# Substitutions in a minibinder against a DUF11 domain-containing protein

The target is a DUF11 domain-containing protein from the Bacteroidota/Chlorobiota group.

Target sequence: MSTHHTILSLLRSRAFIASVALMAAAPCVFAQSTALDTYQIKKIIDRADYTFANRLLYKDAQQWVGKTVMFRGTIVERPIIIPGEKLYIQISGRNNGGDVVNVVAFLDNPLPTPNTYAGNVTSISPGSRVSVYGMVQKPRDFVDESGYVRFLPTLDCLILYDFDDRDNERPLWTCRTLKR

Starting binder: MDRERLRELYERIRRGDADREVKREFGRVFQRLYRRRHGRPFRTIIPFPLDPDVIREVEELLA

The predicted pose of the binder on its target:
């Protein structure tokens, strides 16, 4: 059982242990560490592919899986709430050619309630314009209200901004756990 | 007629034995029955696998 793989495991474990030890060294402080901090947000913003809407071909959506992207658009429908689990948001944007691009974003946490920011929290309702930073997941079949099957790209949402927050100053929502 | 068709489509979807045509027809029949009962559309999209809200509404329509 003590093999050469164990040695490589220890090297990765040292890096992992350092990360775990850092979290373990401040367990009481990280009781609420399920939200992204400023450093994690900056890393996501810096690594995101901003060309997603313009380069996405639905038939090739699989090729984007695992990539972090930014996508902007309008929320089409009230979030689909799975109690205690995930929210689904359909977001409709456009590419430079004016073509509609539809994406479904998954959120780990419920969206903020309308009264969270005294009359300004409605940004997460139908018609609201948002910027989503998310990791592309396998595209999925959805059926729309007219009965058409739509093969839509999906995102694990990492950060949600109001479209008008041009400097990305105040996220509306962040994921609790960064999944890489 | 619609209810019986909804049941057939729903059972196929639950089994994972449904192509896009079955999913499309399910969406049409479900939205039609929902609109008739409630007087308003359900949602703009239905995901696959089905979410609990859809499952609950289908089971109510089939009851």
């Amino acid at each position: 059982m003590s093999t050469h793989h164990t040695i490589l495991s220890l090297l990765r474990s040292r890096a992992f242990i350092a990360s775990v030890a850092l979290m373990a060294a401040a367990p009481c402080v990280f009781a609420q560490s399920t939200a992204l901090d400023t450093y994690q947000i900056k890393k996501i913003i810096d690594r995101a592919d901003y060309t997603f809407a313009n380069r996405l071909l639905y038939k090739d959506a699989q090729q984007w899986v695992g990539k972090t992207v930014m996508f902007r658009g309008t929320i089409v429908e009230r979030p689909i709430i799975i109690p205690g689990e995930k929210l689904y948001i359909q977001i409709s944007g456009r590419n430079n050619g004016g073509d509609v691009v539809n994406v479904v974003a998954f959120l780990d946490n419920p969206l903020p309630t309308p009264n969270t920011y005294a009359g300004n929290v409605t940004s997460i309702s139908p018609g609201s314009r948002v910027s989503v930073y998310g990791m592309v997941q396998k595209p999925r079949d959805f059926v729309d209200e007219s009965g058409y099957v739509r093969f839509l790209p999906t995102l694990d949402c990492l950060i949600l901004y109001d479209f008008d927050d041009r400097d990305n100053e105040r996220p509306l929502w962040t994921c609790r756990t960064l999944k890489r | 007629m619609d209810r019986e068709r909804l049941r057939e489509l729903y059972e196929r979807i639950r089994r994972g034995d449904a192509d896009r045509e079955v999913k499309r027809e399910f969406g049409r029949v479900f939205q039609r029955l929902y609109r008739r009962r409630h007087g308003r559309p359900f949602r703009t999209i239905i995901p696959f696998p089905l979410d609990p809200d859809v499952i609950r509404e289908v089971e109510e329509l089939l009851a």

Every structure and binding effect described here is predicted by computation, not measured.

## P49F

Q: Binder Pro49 sits in a loop of the starting design, which has no reliably modelled position on the target. Does predicted binding rise after P49F?

A: No, it falls. The candidate also fails to dock convincingly, so no contacts explain the drop. The starting design remains the template, the design on which the next substitution is made.

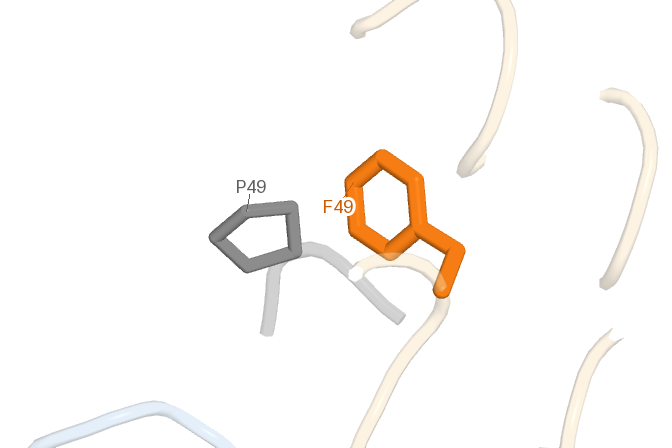
P49F, with the old binder overlaid on the new pose and no target residue near enough to draw; close-ups show old side chains in gray, new ones in orange and target residues in blue. The close-ups each come from a single predicted structure, whose polar contacts are dashed; the text goes by what most predictions agree on, which may be fewer bonds.

## I46T

Q: Ile46 lies in the binder's strand, with no dependable contacts. Would the I46T candidate outcompete the template for the target?

A: No, it is predicted to lose, and its placement stays uncertain. Threonine keeps isoleucine's branched shape but is more polar, so lost hydrophobic surface may be the cost.

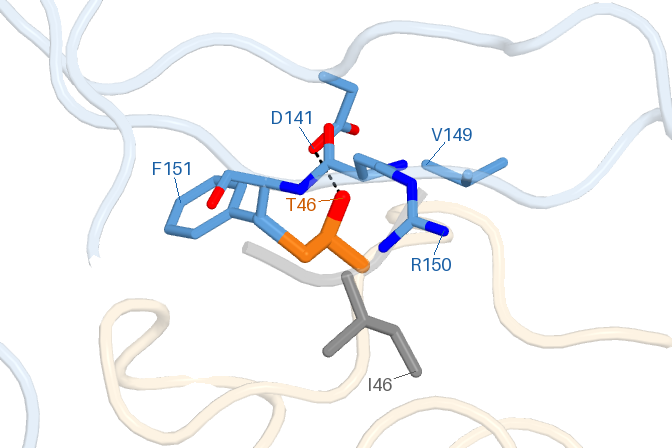
I46T, with the old binder overlaid on the new pose, near target Asp141, Val149, Arg150 and Phe151.

## I46R

Q: The template still has Ile46, with no established partner. How would I46R change the interaction with the target?

A: It is predicted to weaken it. No clear binding mode emerges, and a long, charged side chain seems a poor replacement for a hydrophobic one here.

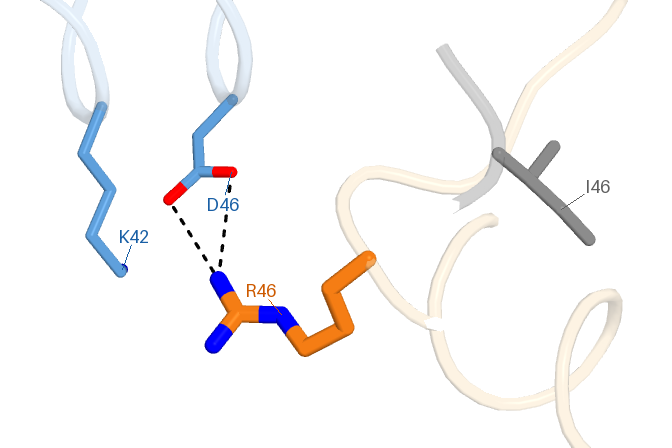
I46R, with the old binder overlaid on the new pose, near target Lys42 and Asp46.

## I46G

Q: I46G removes that same side chain altogether. Before it goes on the order sheet, does it hurt binding?

A: Yes, predicted binding suffers, and the docking remains unresolved. Glycine offers no side chain for packing and tends to loosen a strand, either of which could matter. The template keeps Ile46.

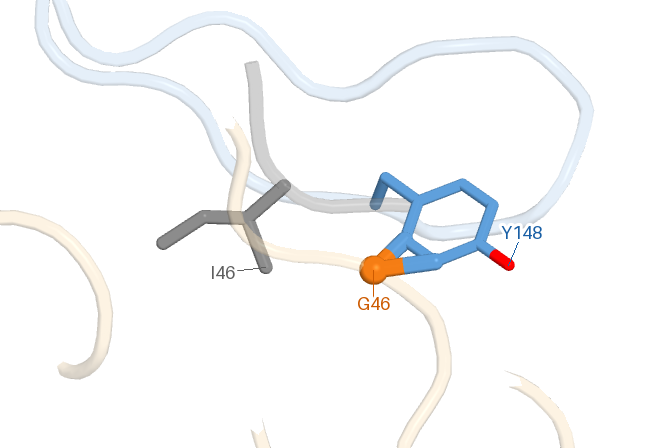
I46G, with the old binder overlaid on the new pose, near target Tyr148.

## I45L

Q: The neighboring strand residue, binder Ile45, also lacks dependable contacts. Would you expect I45L to destabilize the complex?

A: No, the complex is predicted to be more stable, and the binder now takes a definite position. Leu45 packs against target Gln90, Phe142 and Asp144. Leucine is similarly hydrophobic but branches farther from the backbone, which may fit this site better. This candidate becomes the template.

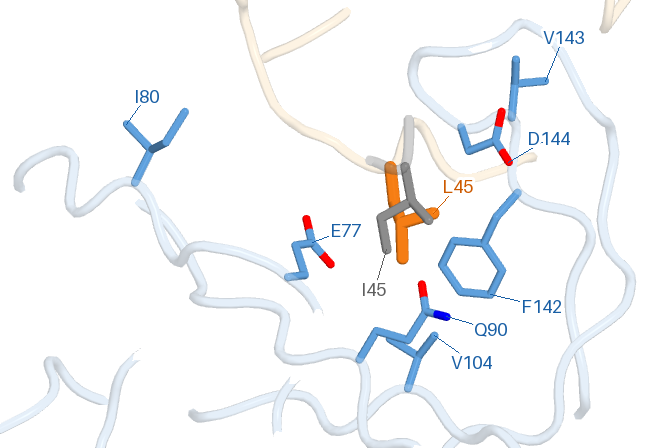
I45L among target residues including Gln90, Phe142 and Asp144.

## F48N

Q: In the binder's strand, Phe48 forms a backbone hydrogen bond with target Asp141 and packs against Asp141 and Val143. With F48N, would binding get stronger?

A: No, it is predicted to weaken sharply, and the defined docking is lost. Asparagine could make the same backbone bond, so the ring's packing is probably what holds this end of the strand in place. Phe48 stays.

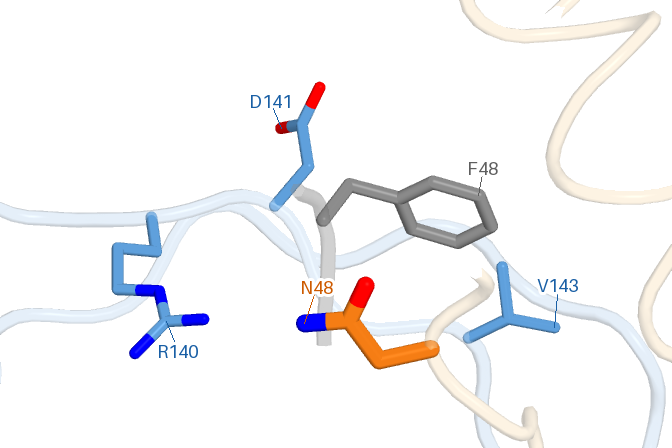
F48N, with the candidate overlaid on the template's pose, beside target Arg140, Asp141 and Val143.

## K23R

Q: Lys23, in the binder's second helix, forms a salt bridge with target Asp141. Does predicted binding rise after K23R?

A: No, it falls steeply, and the binder can no longer be placed reliably. The positive charge is retained, so arginine's broader, longer side chain may be a poor fit, though no contacts confirm this. Lys23 stays.

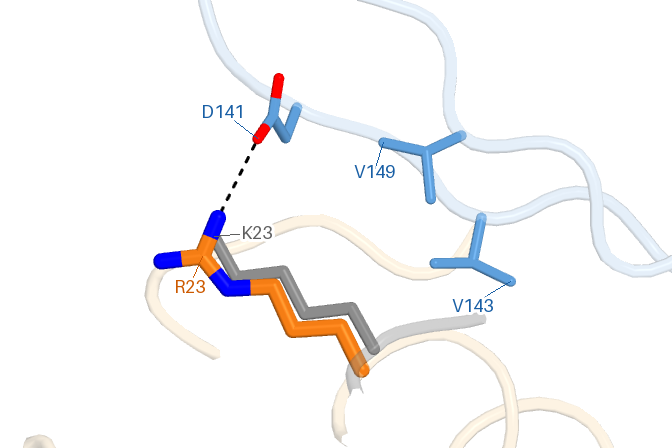
K23R near target Asp141, Val143 and Val149.

## I46F

Q: In the docked template, binder Ile46 pairs its backbone with that of target Val143. Would the I46F candidate outcompete the template?

A: Yes, it plausibly would, according to the prediction. Phe46 keeps the backbone bond and adds packing on Val143, so a larger hydrophobic side chain probably reinforces the strand pairing.

The rest of the binder adjusts too. Arg28 gains a backbone bond with target Gly147, while Gln31 bonds to the backbone of target Asp144 and packs on Glu145. Binder Arg20, Thr44 and Pro49 lose contacts with target Val149, Glu145 and Arg140, respectively. I46F joins the template.

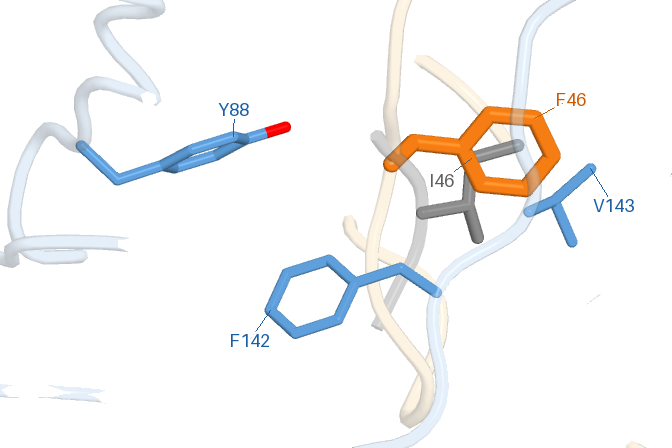
I46F beside target Tyr88, Phe142 and Val143.

## L45Y

Q: Binder Leu45 now packs against target Gln90, Phe142, Asp144 and Leu152, and its backbone hydrogen-bonds to Glu77 and Tyr88. How would L45Y change the interaction?

A: It is predicted to weaken it greatly, leaving no trustworthy docking. Tyrosine's rigid ring and hydroxyl probably ask for more room than this site has. Leu45 stays.

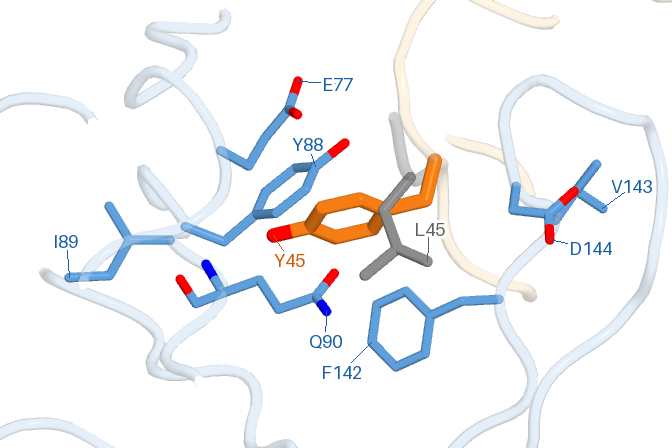
L45Y among target residues including Glu77, Tyr88, Gln90 and Phe142.

## D53S

Q: Asp53, in the binder's third helix, makes no lasting contact with the target. Before D53S is ordered, does it hurt binding?

A: No, it is predicted to help. Ser53 hydrogen-bonds to target Glu85 through both its side chain and its backbone. A neutral hydroxyl can plausibly approach a carboxylate that aspartate would repel.

The gain comes despite binder Asp51 losing its packing on target Ile82 and lying near the like-charged Glu85, and binder Arg43 losing a hydrogen bond to target Tyr88. D53S is carried forward.

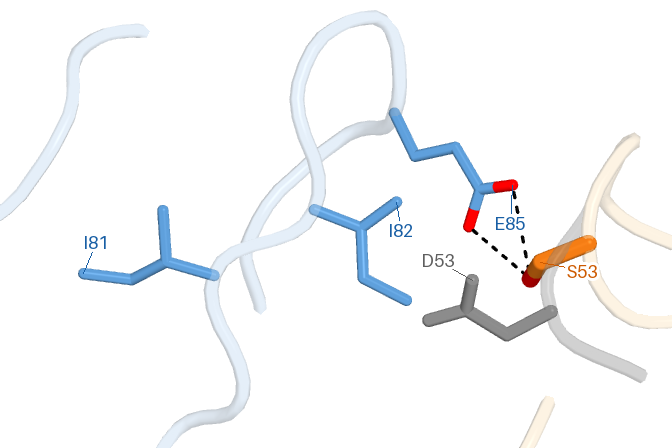
D53S near target Ile81, Ile82 and Glu85.

## R43F

Q: Arg43, in the loop before the binder's strand, packs on target Ile80. Would you expect R43F to destabilize the complex?

A: Yes, a large destabilization is predicted. Phe43 leaves Ile80 and only grazes target Glu77 and Glu145. Binder Arg28 also loses its backbone bond with target Gly147, and binder Pro52 its packing on Glu85. Arginine may suit this spot because its flexible stem can touch Ile80 while its charge complements the acidic surroundings. Arg43 stays.

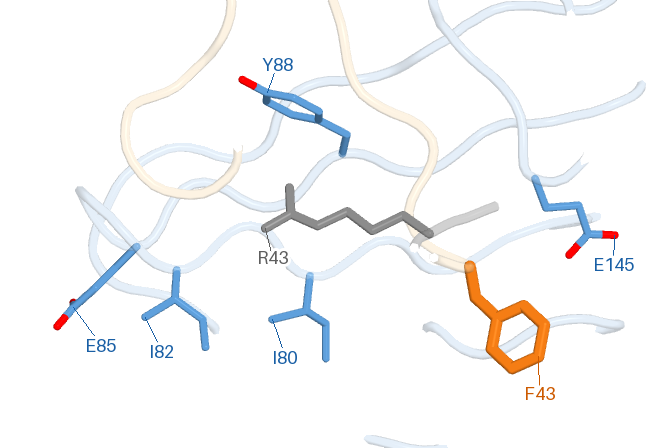
R43F near target residues including Ile80, Tyr88 and Glu145.

## F46Q

Q: Binder Phe46 packs on target Val143 and bonds to its backbone. If the binder carried F46Q, would binding get stronger?

A: No, it is predicted to become much weaker, with no settled position on the target. Together with the threonine, arginine and glycine results on the starting design, this suggests that position 46 needs a substantial hydrophobic side chain. Phe46 stays.

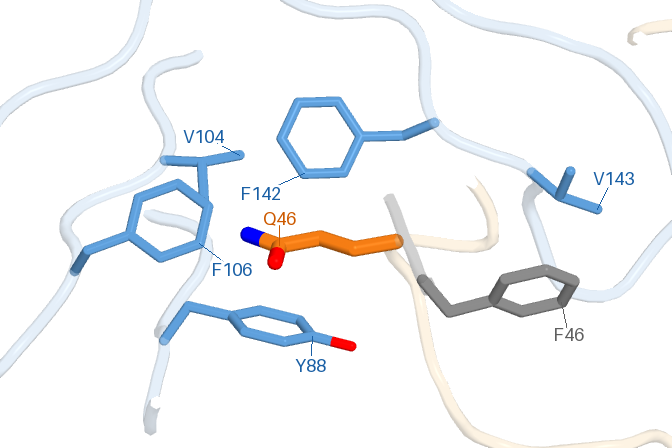
F46Q, with the candidate overlaid on the template's pose, near target residues including Tyr88, Phe142 and Val143.

## I55R

Q: Ile55, in the binder's third helix, has no consistent target contact. Does predicted binding rise after I55R?

A: Yes, it rises. Arg55 has no consistent contact either, so the interface does not explain the gain. An effect on the binder's own helix or overall charge is possible, but unproven. I55R enters the template.

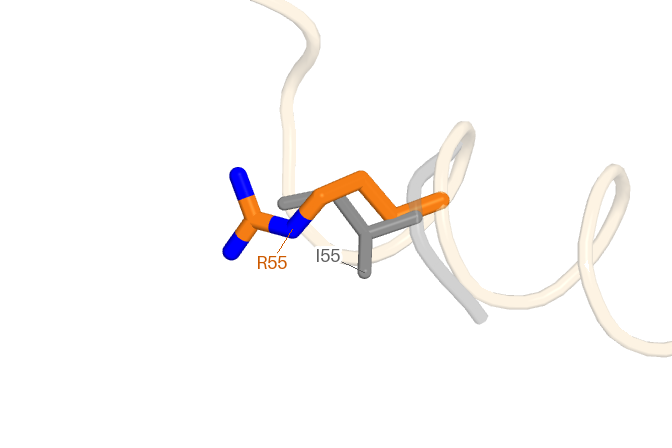
I55R, with no target residue near enough to draw.

## Q31N

Q: From the binder's second helix, Gln31 hydrogen-bonds to the backbone of target Asp144 and packs on Glu145 and Gly147. Would the Q31N candidate outcompete the template?

A: No, it is predicted to lose by a wide margin. Asn31 bonds to the backbones of both Asp144 and Glu145 and still packs on Glu145, but no longer touches Gly147. Binder Arg28 trades its backbone bond with Gly147 for simple packing. The shorter side chain may shift the helix against this target loop, costing more than the added bond returns. Gln31 stays.

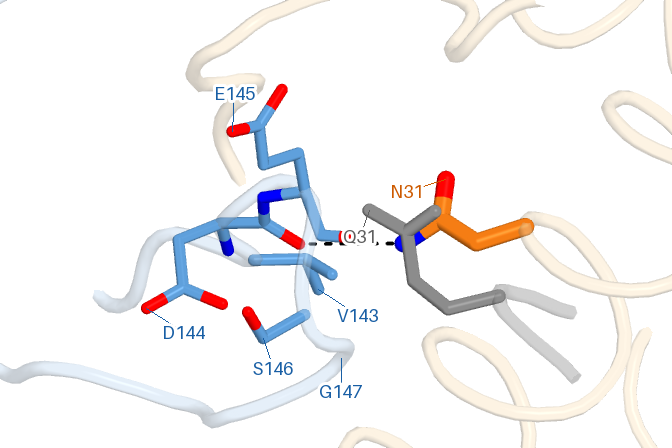
Q31N beside target Val143, Asp144, Glu145, Ser146 and Gly147.

## L45F

Q: Binder Leu45 packs against target Gln90, Phe142, Asp144 and Leu152, with a backbone hydrogen bond to Tyr88. How would L45F change the interaction?

A: It is predicted to weaken it. Phe45 keeps Gln90 and Phe142 and packs on Glu77, Tyr88 and Val104, but gives up Asp144, Leu152 and the backbone bond. The ring probably displaces the strand to find room. Tyrosine's larger penalty fits this reading, and Leu45 stays.

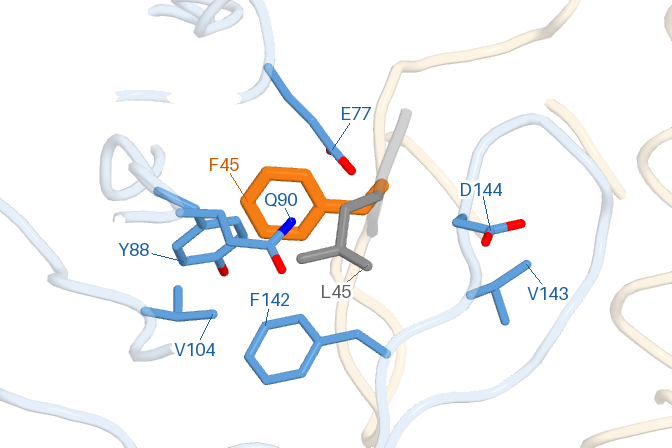
L45F among target residues including Glu77, Tyr88, Gln90, Val104 and Phe142.

## The resulting design

The best design overall carries I45L, I46F, D53S and I55R. Its predicted binding is far better than the starting design's, and its interface is modelled with confidence.

Final binder: MDRERLRELYERIRRGDADREVKREFGRVFQRLYRRRHGRPFRTLFPFPLDPSVRREVEELLA

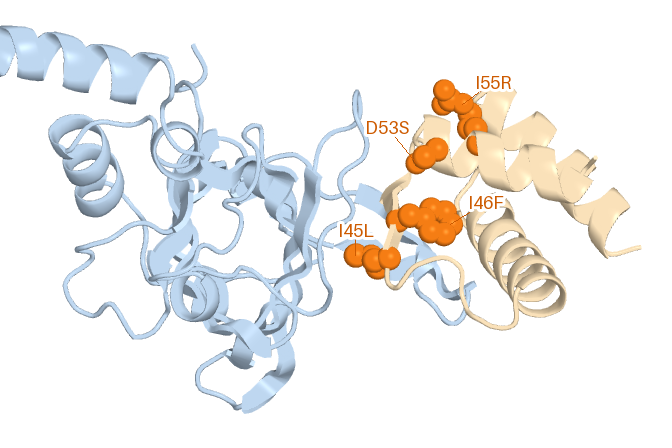
The whole final complex, with the target in pale blue, the binder in pale orange and the side chains that differ from the start as orange spheres.

## What this target wants from a binder

The predictions favor a binder strand whose backbone pairs with target Asp141 and Val143, supported by hydrophobic side chains. Binder position 45 does best with leucine against target Gln90, Phe142, Asp144 and Leu152, ahead of isoleucine and the aromatic rings tried. Positions 46 and 48 favor phenylalanine against Val143, and the polar replacements tried are worth avoiding.

Around that strand, the predictions favor polar partners for an acidic surface: binder Lys23 at target Asp141, Gln31 at the backbone of Asp144, and Ser53 in place of aspartate at Glu85. Binder Arg43 is preferred to phenylalanine near target Ile80, and Arg55 is favored for reasons the contacts leave open. Even conservative swaps call for caution, since K23R and Q31N preserve the chemistry yet carry large predicted penalties.